Scientist: The target is a bacterial ASCH domain-containing protein: MNSRIGVIMGLDINNLPQKALSIRQPWAWLIVNGFKDVENRTWKTKYRGPVLVHASKKIDKHAYEWVEWKFGGSIKIPAPEQLDCGGIVGLTTIVDCIEEFSDSRWHALGACGFILKESKPLPFMPCNGRLGFFSIKYNSK

The starting nanobody, numbered sequentially along the chain, is: QLQLVESGGGLVQAGGSMRLSCAASRNIIKYNLGWHRQAPGKQRELVAKIDDGIIDYADSVKGRFTISRDNTKNTVYLQMNSLKVEDTAVYYCAALLDSIFRVYWGQGTQVTVSS

Structure prediction before any mutation:
């Protein structure tokens, strides 16, 4: 009887975490589509578990040149004007935090690498982002 | 910041040879290296790269161009043989350190192949 409760903007919020992390496009797109398995930060975390991927409003244009170099078009990133920004774009799971060298080509020099698994895209939900981990407040009825 | 400076360009007759050099401002041993070119009115295109020791060439230059590096001189080279008029372009040296997620570019050197 209550199967429709908790759906907002096409999202089933009963099964989504409230914890989110803001990531610039196109890096967010690369994560939620399963290409990028590390999120780089200057800070470490003990958190392990699901996290919403929030796409911030800023585009990192350097990403396009780097991906073209490394993958030669085998990863087709949407043009910047086609990317969703300023809201939730997907879900991932932090399974580890590595402060030193890793084997992933997505781990930046000197960064704390959050190791990601089970990434998937979600319907876009516009909302403001914040620094670090933050909580999404769903406007339930 | 990594700086890249190309040299060795100029005018050459079709069928001739030319060697481009790219001097880096710091040690390049950990960098992936490459050459791109841009002909008038065209987009910049990959010519050759060395990435994790794997060498790739554009189809249009395979068998004619050779990329190489000298880590002791912090220099990357492009040997261009059997040059064609369609090889006329500005040639750019490029470098990438995987862990920084950025491509560094030189200023370019003009190569003009006359018939």
């Amino acid at each position: 009887m209550n199967s429709r409760i908790g759906v907002i903007m096409g999202l089933d919020i009963n099964n989504l975490p409230q914890k989110a992390l803001s990531i610039r496009q196109p890096w967010a797109w690369l994560i939620v589509n399963g290409f990028k398995d590390v999120e780089n930060r200057t800070w470490k975390t003990k958190y392990r578990g699901p996290v919403l991927v929030h796409a911030s409003k800023k585009i990192d244009k350097h990403a396009y040149e780097w991906v073209e170099w490394k993958f030669g078009g085998s990863i087709k990133i949407p043009a910047p004007e086609q990317l969703d920004c300023g809201g939730i774009v997907g879900l991932t799971t932090i399974v580890d935090c590595i402060e030193e060298f890793s084997d992933s080509r997505w781990h930046a020099l000197g960064a704390c690498g959050f190791i990601l698994k089970e990434s998937k895209p979600l319907p876009f939900m516009p909302c403001n982002g914040r620094l670090g981990f933050f909580s999404i407040k769903y406007n339930s009825k | 910041q990594l700086q890249l400076v190309e040299s060795g360009g100029g005018l050459v007759q079709a069928g001739g040879s030319m060697r481009l050099s790219c001097a880096a401002s710091r040690n390049i041993i950990k960098y992936n290296l490459g050459w791109h070119r841009q002909a008038p009115g065209k987009q910049r295109e990959l010519v050759a790269k060395i990435d994790d020791g794997i060498i790739d060439y554009a189809d249009s230059v395979k068998g004619r161009f050779t990329i190489s590096r000298d880590n002791t001189k912090n220099t990357v080279y492009l040997q261009m043989n059997s040059l064609k008029v369609e090889d006329t372009a500005v040639y750019y040296c490029a470098a990438l350190l995987d862990s920084i997620f950025r491509v560094y570019w030189g200023q370019g050197t003009q190569v003009t192949v006359s018939s």

Colleague: Every structure here is computed, and every verdict on binding comes from a predicted interface, not a measurement.

Scientist: What does I29S, in the binder's CDR1, do?

Colleague: It leaves predicted binding about the same. Neither isoleucine nor serine makes steady contact with the target, which probably explains the tolerance. The starting design remains the current lead.

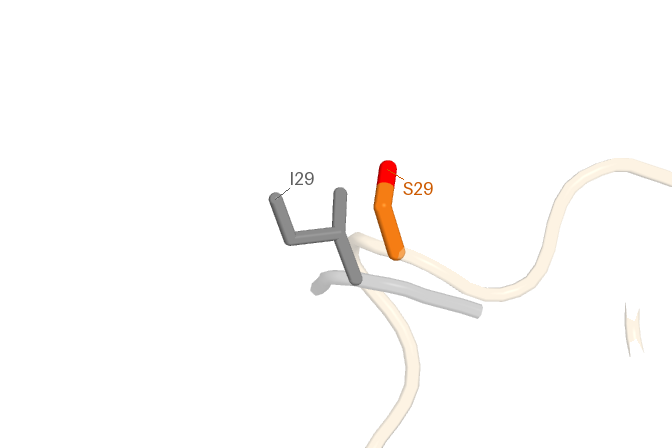
I29S is shown with the old side chain gray and the new one orange, with no target residue (blue in these close-ups) near enough to draw. Here and below, any dashes link polar atoms that lie close in one sampled model; the text follows the consensus of the predictions, so the two can differ.

Scientist: And L96F, in CDR3?

Colleague: This variant is a far poorer predicted binder. Leucine rests against target W66 and W69, while phenylalanine keeps only W69. Binder D98 gains a hydrogen bond to target W66, but binder D51 loses its bond to W69. The ring may be too bulky here.

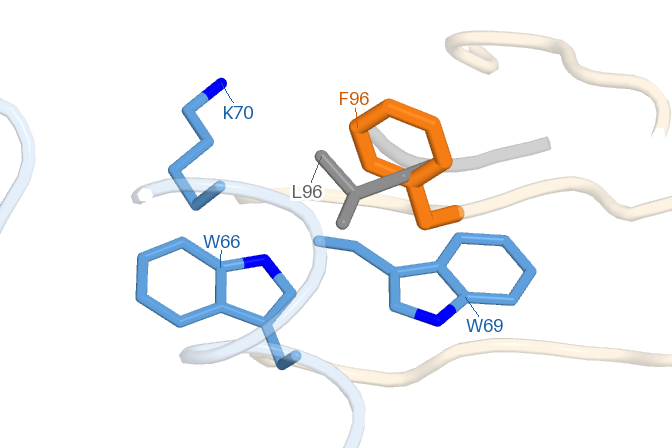
L96F is shown with target W66, W69 and K70.

Scientist: What about V103F, further along CDR3?

Colleague: It is predicted to impair binding severely. Both side chains touch target E65 and W69, but binder A94 loses target W69 and binder F101 loses target W106. The larger ring seems to unsettle its neighbours, although binder D98 gains a hydrogen bond to target W66.

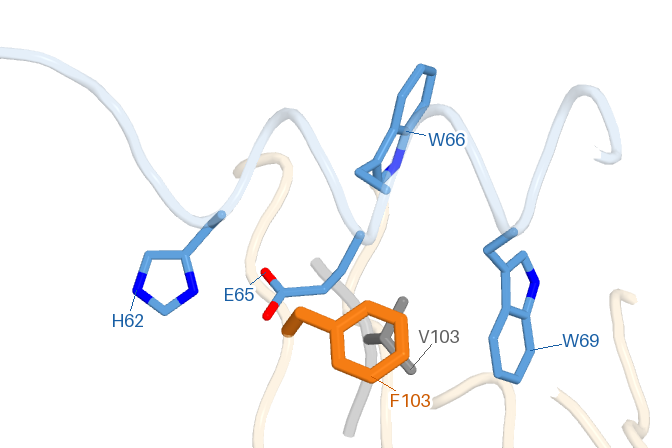
V103F is shown with target H62, E65, W66 and W69.

Scientist: How does D98I, also in CDR3, fare?

Colleague: Predicted binding is much poorer. Aspartate forms a salt bridge with target K70, which isoleucine trades for nonpolar contact with target L109. Binder D52 picks up a bridge to that lysine, apparently without compensating.

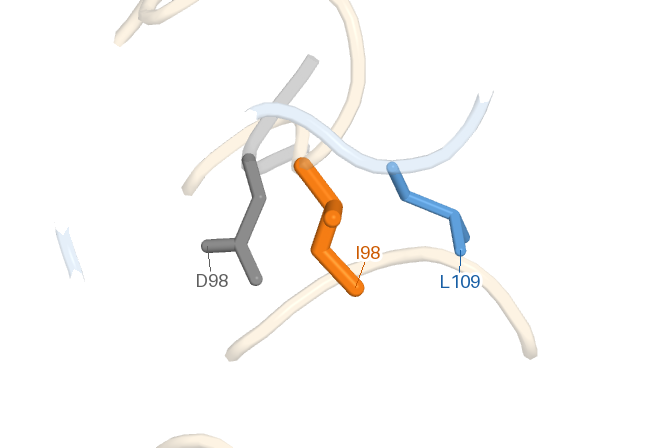
D98I is shown beside target L109, with the old binder laid onto the new pose.

Scientist: What happens with G34W, in CDR1?

Colleague: That makes a far poorer predicted binder. Glycine only grazes target W69, whereas tryptophan lies against both W69 and K70. Other contacts appear too, but binder N32 and K49 lose their hold on W69, including K49's hydrogen bond to its backbone. The added bulk probably displaces them.

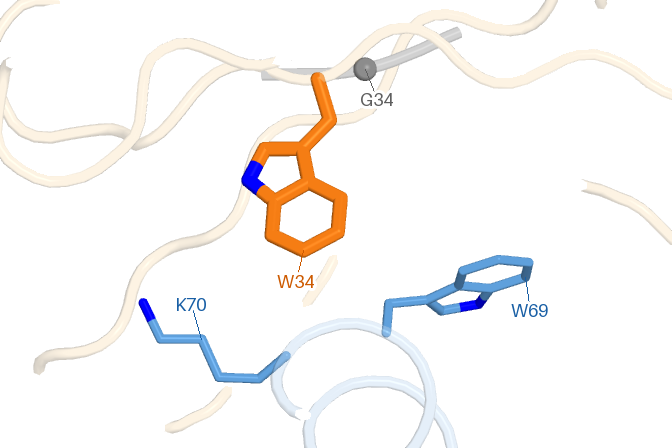
G34W is shown with target W69 and K70.

Scientist: And R102Y, in CDR3?

Colleague: The substitution is predicted to impair binding. Arginine and tyrosine both lean on target H62, so the contacts do not explain the loss.

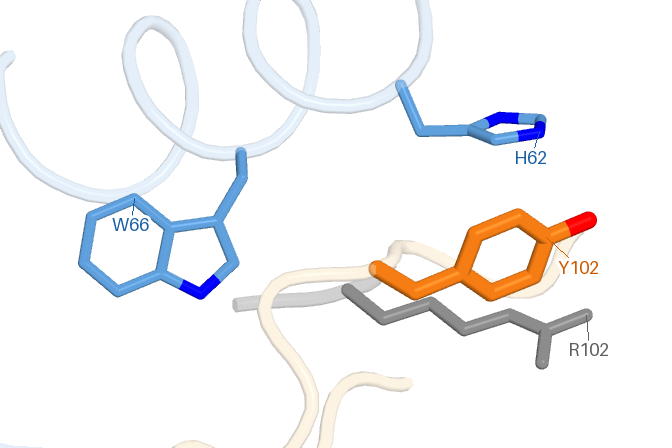
R102Y is shown with target H62 and W66.

Scientist: What does L97D do in that loop?

Colleague: It is predicted to improve binding, and this variant becomes the current lead. Either side chain merely brushes target W66, so the benefit looks indirect. Neighbouring binder D98 gains a hydrogen bond to W66 and a backbone-to-backbone bond with target L109. These may outweigh the costs: binder N32 loses contact with target W69, binder D51 loses its hydrogen bond there, and binder K49 comes near the similarly charged target R105.

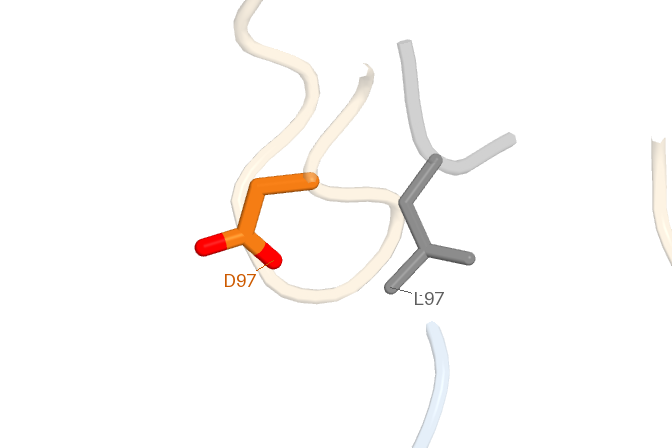
L97D is shown, with no target residue near enough to draw.

Scientist: With L97D in place, what about F101R in CDR3?

Colleague: This is a poorer predicted binder. Phenylalanine nestles among target W27, W66, W106 and A108. Arginine keeps the first two and hydrogen bonds to the W106 backbone, but a charged group probably suits this aromatic patch less well. Binder N32 and D51 recover their links to target W69, yet binder D98 loses its backbone bond to target L109, and binder R102 loses a salt bridge with target D60.

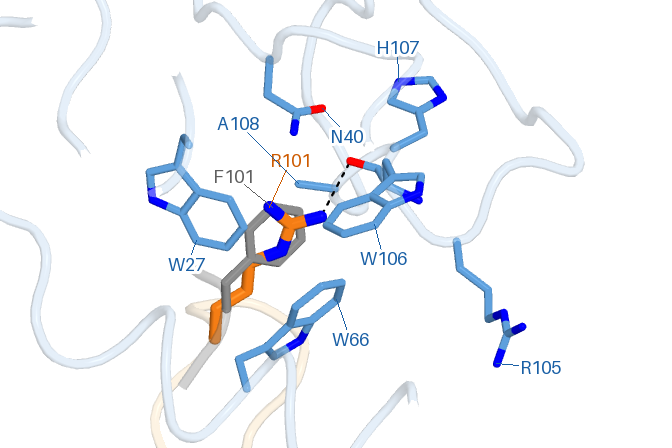
F101R is shown with target residues including W27, W66, W106 and A108.

Scientist: How about D51E, in CDR2?

Colleague: Predicted binding is essentially unchanged, so the current lead stays. The longer acid no longer packs against target K70 but keeps the salt bridge, suggesting that charge matters more here than exact length.

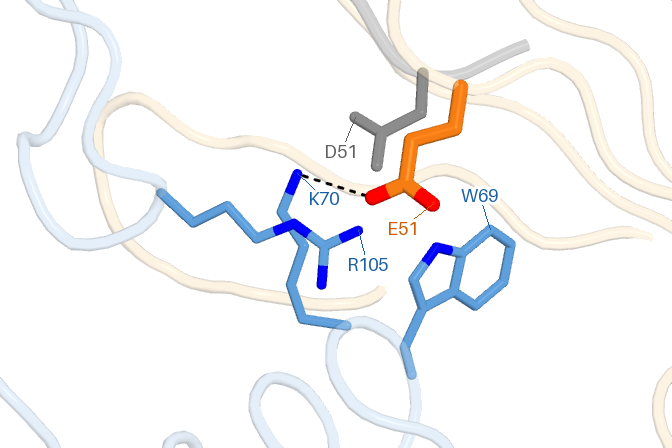
D51E is shown with target W69, K70 and R105.

Scientist: And D98F, back in CDR3?

Colleague: It is predicted to impair binding greatly. Phenylalanine retains the backbone bond with target L109, but its side chain can supply neither the hydrogen bond to target W66 nor the salt bridge with target K70. A new bridge from binder D52 to that lysine again appears insufficient.

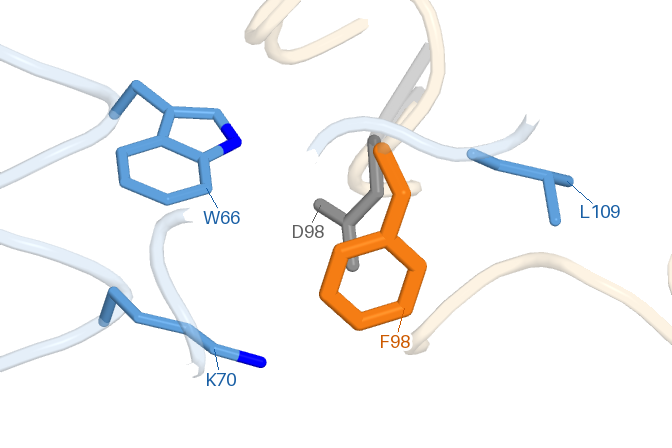
D98F is shown with target W66, K70 and L109.

Scientist: What about S99F, next door?

Colleague: The variant is a comparable predicted binder and is not carried forward. Serine and phenylalanine both sit against target L109, so there seems to be room for a ring but little to gain from it.

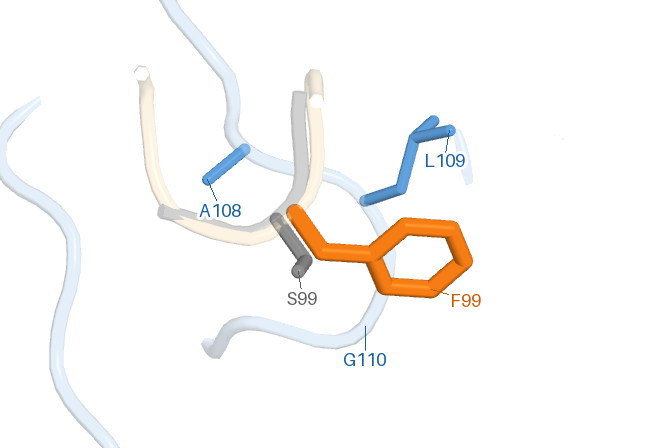
S99F is shown with target A108, L109 and G110.

Scientist: What comes of D52S, in CDR2?

Colleague: It gives a better predicted binder and joins L97D in the current lead. Neither residue touches the target consistently. Binder N32 and D51 gain contact with target W69, while binder W105 loses it. The loops may settle more favorably around that tryptophan, though the contacts leave the cause uncertain.

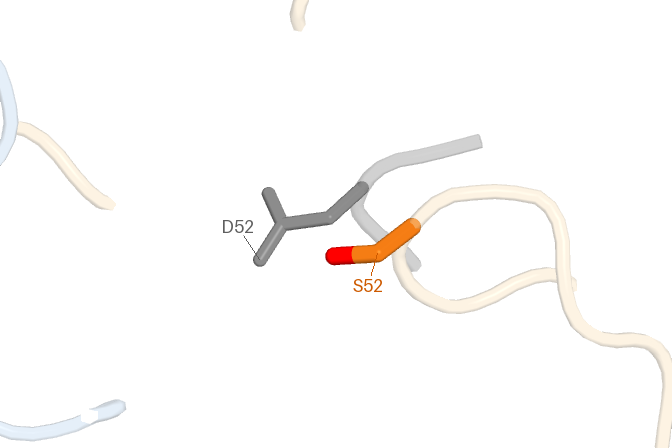
D52S is shown, with no target residue within drawing range.

Scientist: And L96A, in CDR3?

Colleague: Predicted binding improves, so the current lead takes this substitution too. In the preceding lead, leucine touches target W66, W69 and K70, whereas alanine reaches only W69. Binder D51 now hydrogen bonds to W69 instead of resting against it, and binder V103 gains contact with it. Together with L96F, this suggests that a small residue lets its neighbours fit better.

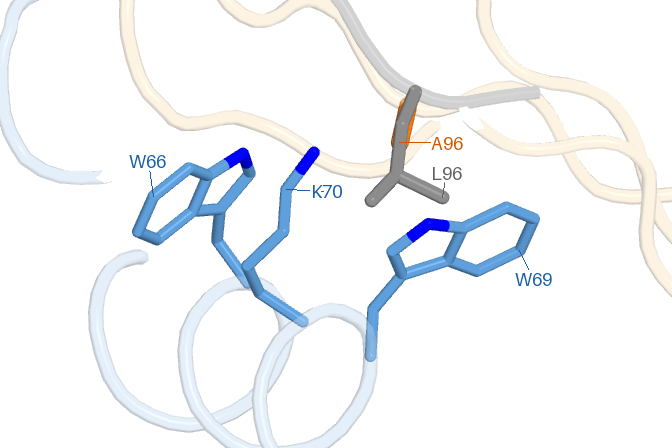
L96A is shown with target W66, W69 and K70.

Scientist: What if that alanine becomes glutamate, A96E?

Colleague: The result is a poorer predicted binder. Glutamate keeps contact with target W69 and adds a hydrogen bond to target W66 and a salt bridge with target K70. However, binder D98 loses its own bond to W66, binder D51 stops packing against K70, and binder N32 leaves W69. The longer side chain may compete for partners that are already well served.

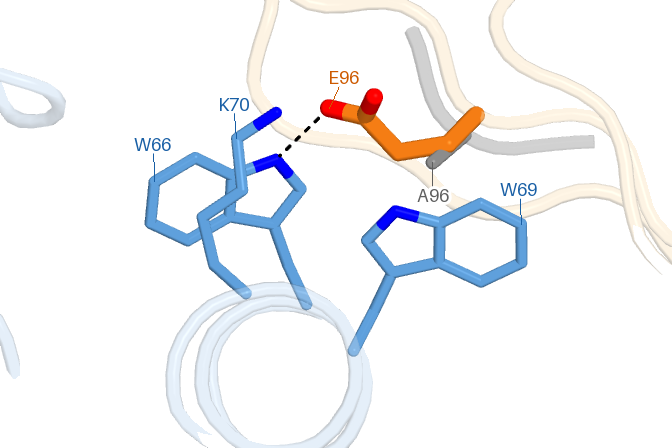
A96E is shown with target W66, W69 and K70.

Scientist: How does D98L do in the same loop?

Colleague: It is a much poorer predicted binder than the current lead. Leucine lies against target W66 and preserves the backbone bond with target L109, but gives up the W66 hydrogen bond and the salt bridge with target K70. Nonpolar contact seems a weak replacement.

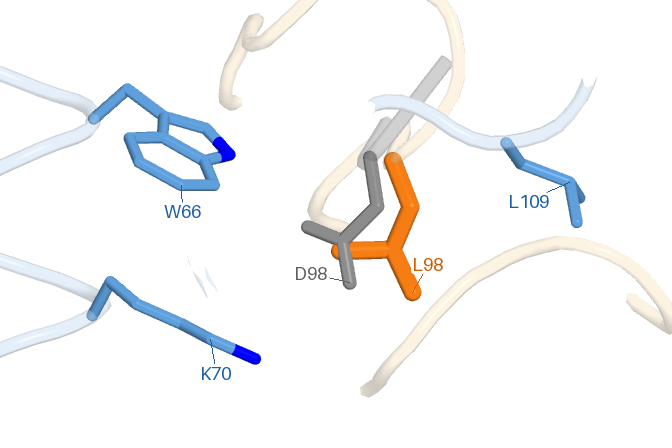
D98L is shown with target W66, K70 and L109.

Scientist: And the amide, D98N?

Colleague: It too is predicted to impair binding sharply. Asparagine has nearly aspartate's shape and keeps the hydrogen bonds with target W66 and L109, yet loses the salt bridge with target K70. Packing against L109 also goes, as does binder D51's bond to target W69. Every replacement tried here removes the negative charge, making that the likeliest common cause.

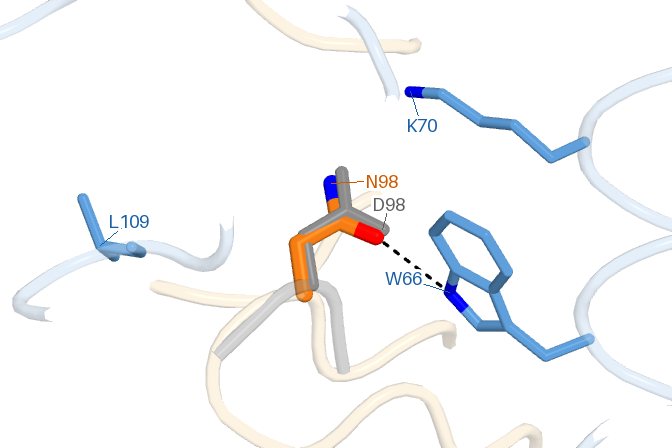
D98N is shown with target W66, K70 and L109.

Scientist: What does N32V do in CDR1?

Colleague: Predicted binding becomes far poorer. Valine still touches target W69, as asparagine does. However, binder D51 loses its hydrogen bond to W69 and its packing against target K70, and binder V103 loses target E65. The polar asparagine may help position the residues around it.

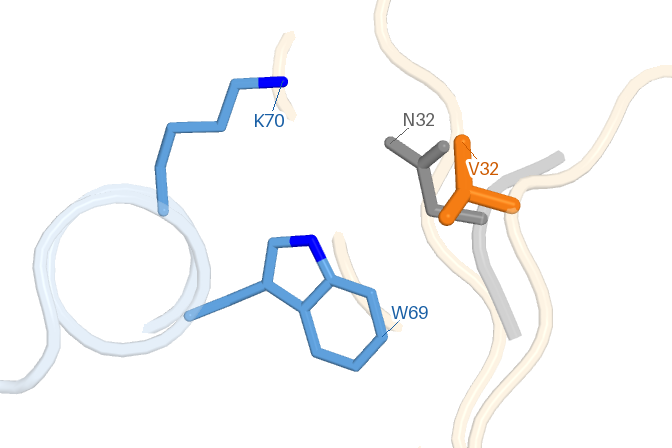
N32V is shown with target W69 and K70.

Scientist: Which design comes out best overall?

Colleague: The one carrying D52S, L96A and L97D. It is a far better predicted binder than the start, with a confidently modelled interface. Its sequence is: QLQLVESGGGLVQAGGSMRLSCAASRNIIKYNLGWHRQAPGKQRELVAKIDSGIIDYADSVKGRFTISRDNTKNTVYLQMNSLKVEDTAVYYCAAADDSIFRVYWGQGTQVTVSS

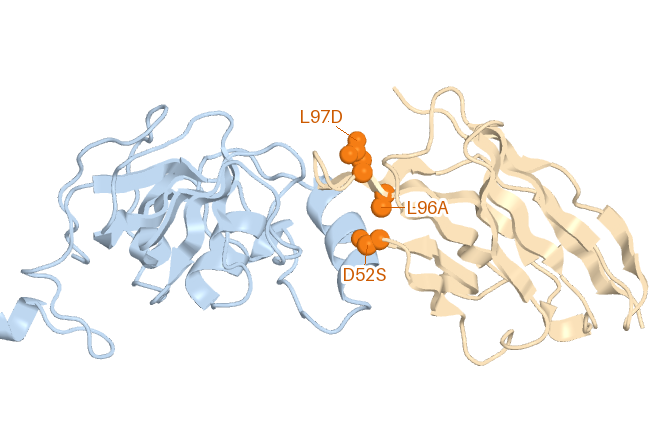
The final complex is shown with the target pale blue, the binder pale orange and the side chains that differ from the start as orange spheres.

Scientist: So what does this target want from a binder?

Colleague: The predictions favor a close fit around target W66, W69 and K70. Binder D98 and D51 supply negative charge to the lysine, with glutamate tolerated at 51. Binder N32, H36, K49, A94, A96 and V103 surround W69, while the aromatic binder F101 meets target W27, W66, W106 and A108.

On the binder, they favor small residues at 34 and 96, valine at 103, asparagine at 32 and arginine over tyrosine at 102. Aspartate at 97 and serine at 52 appear to help indirectly, and positions 29 and 99 tolerate the substitutions tried. They disfavor removing the charge at 98, putting arginine at 101, placing glutamate at 96, and adding large rings at 34, 96 or 103, where extra bulk tends to cost other residues their contacts.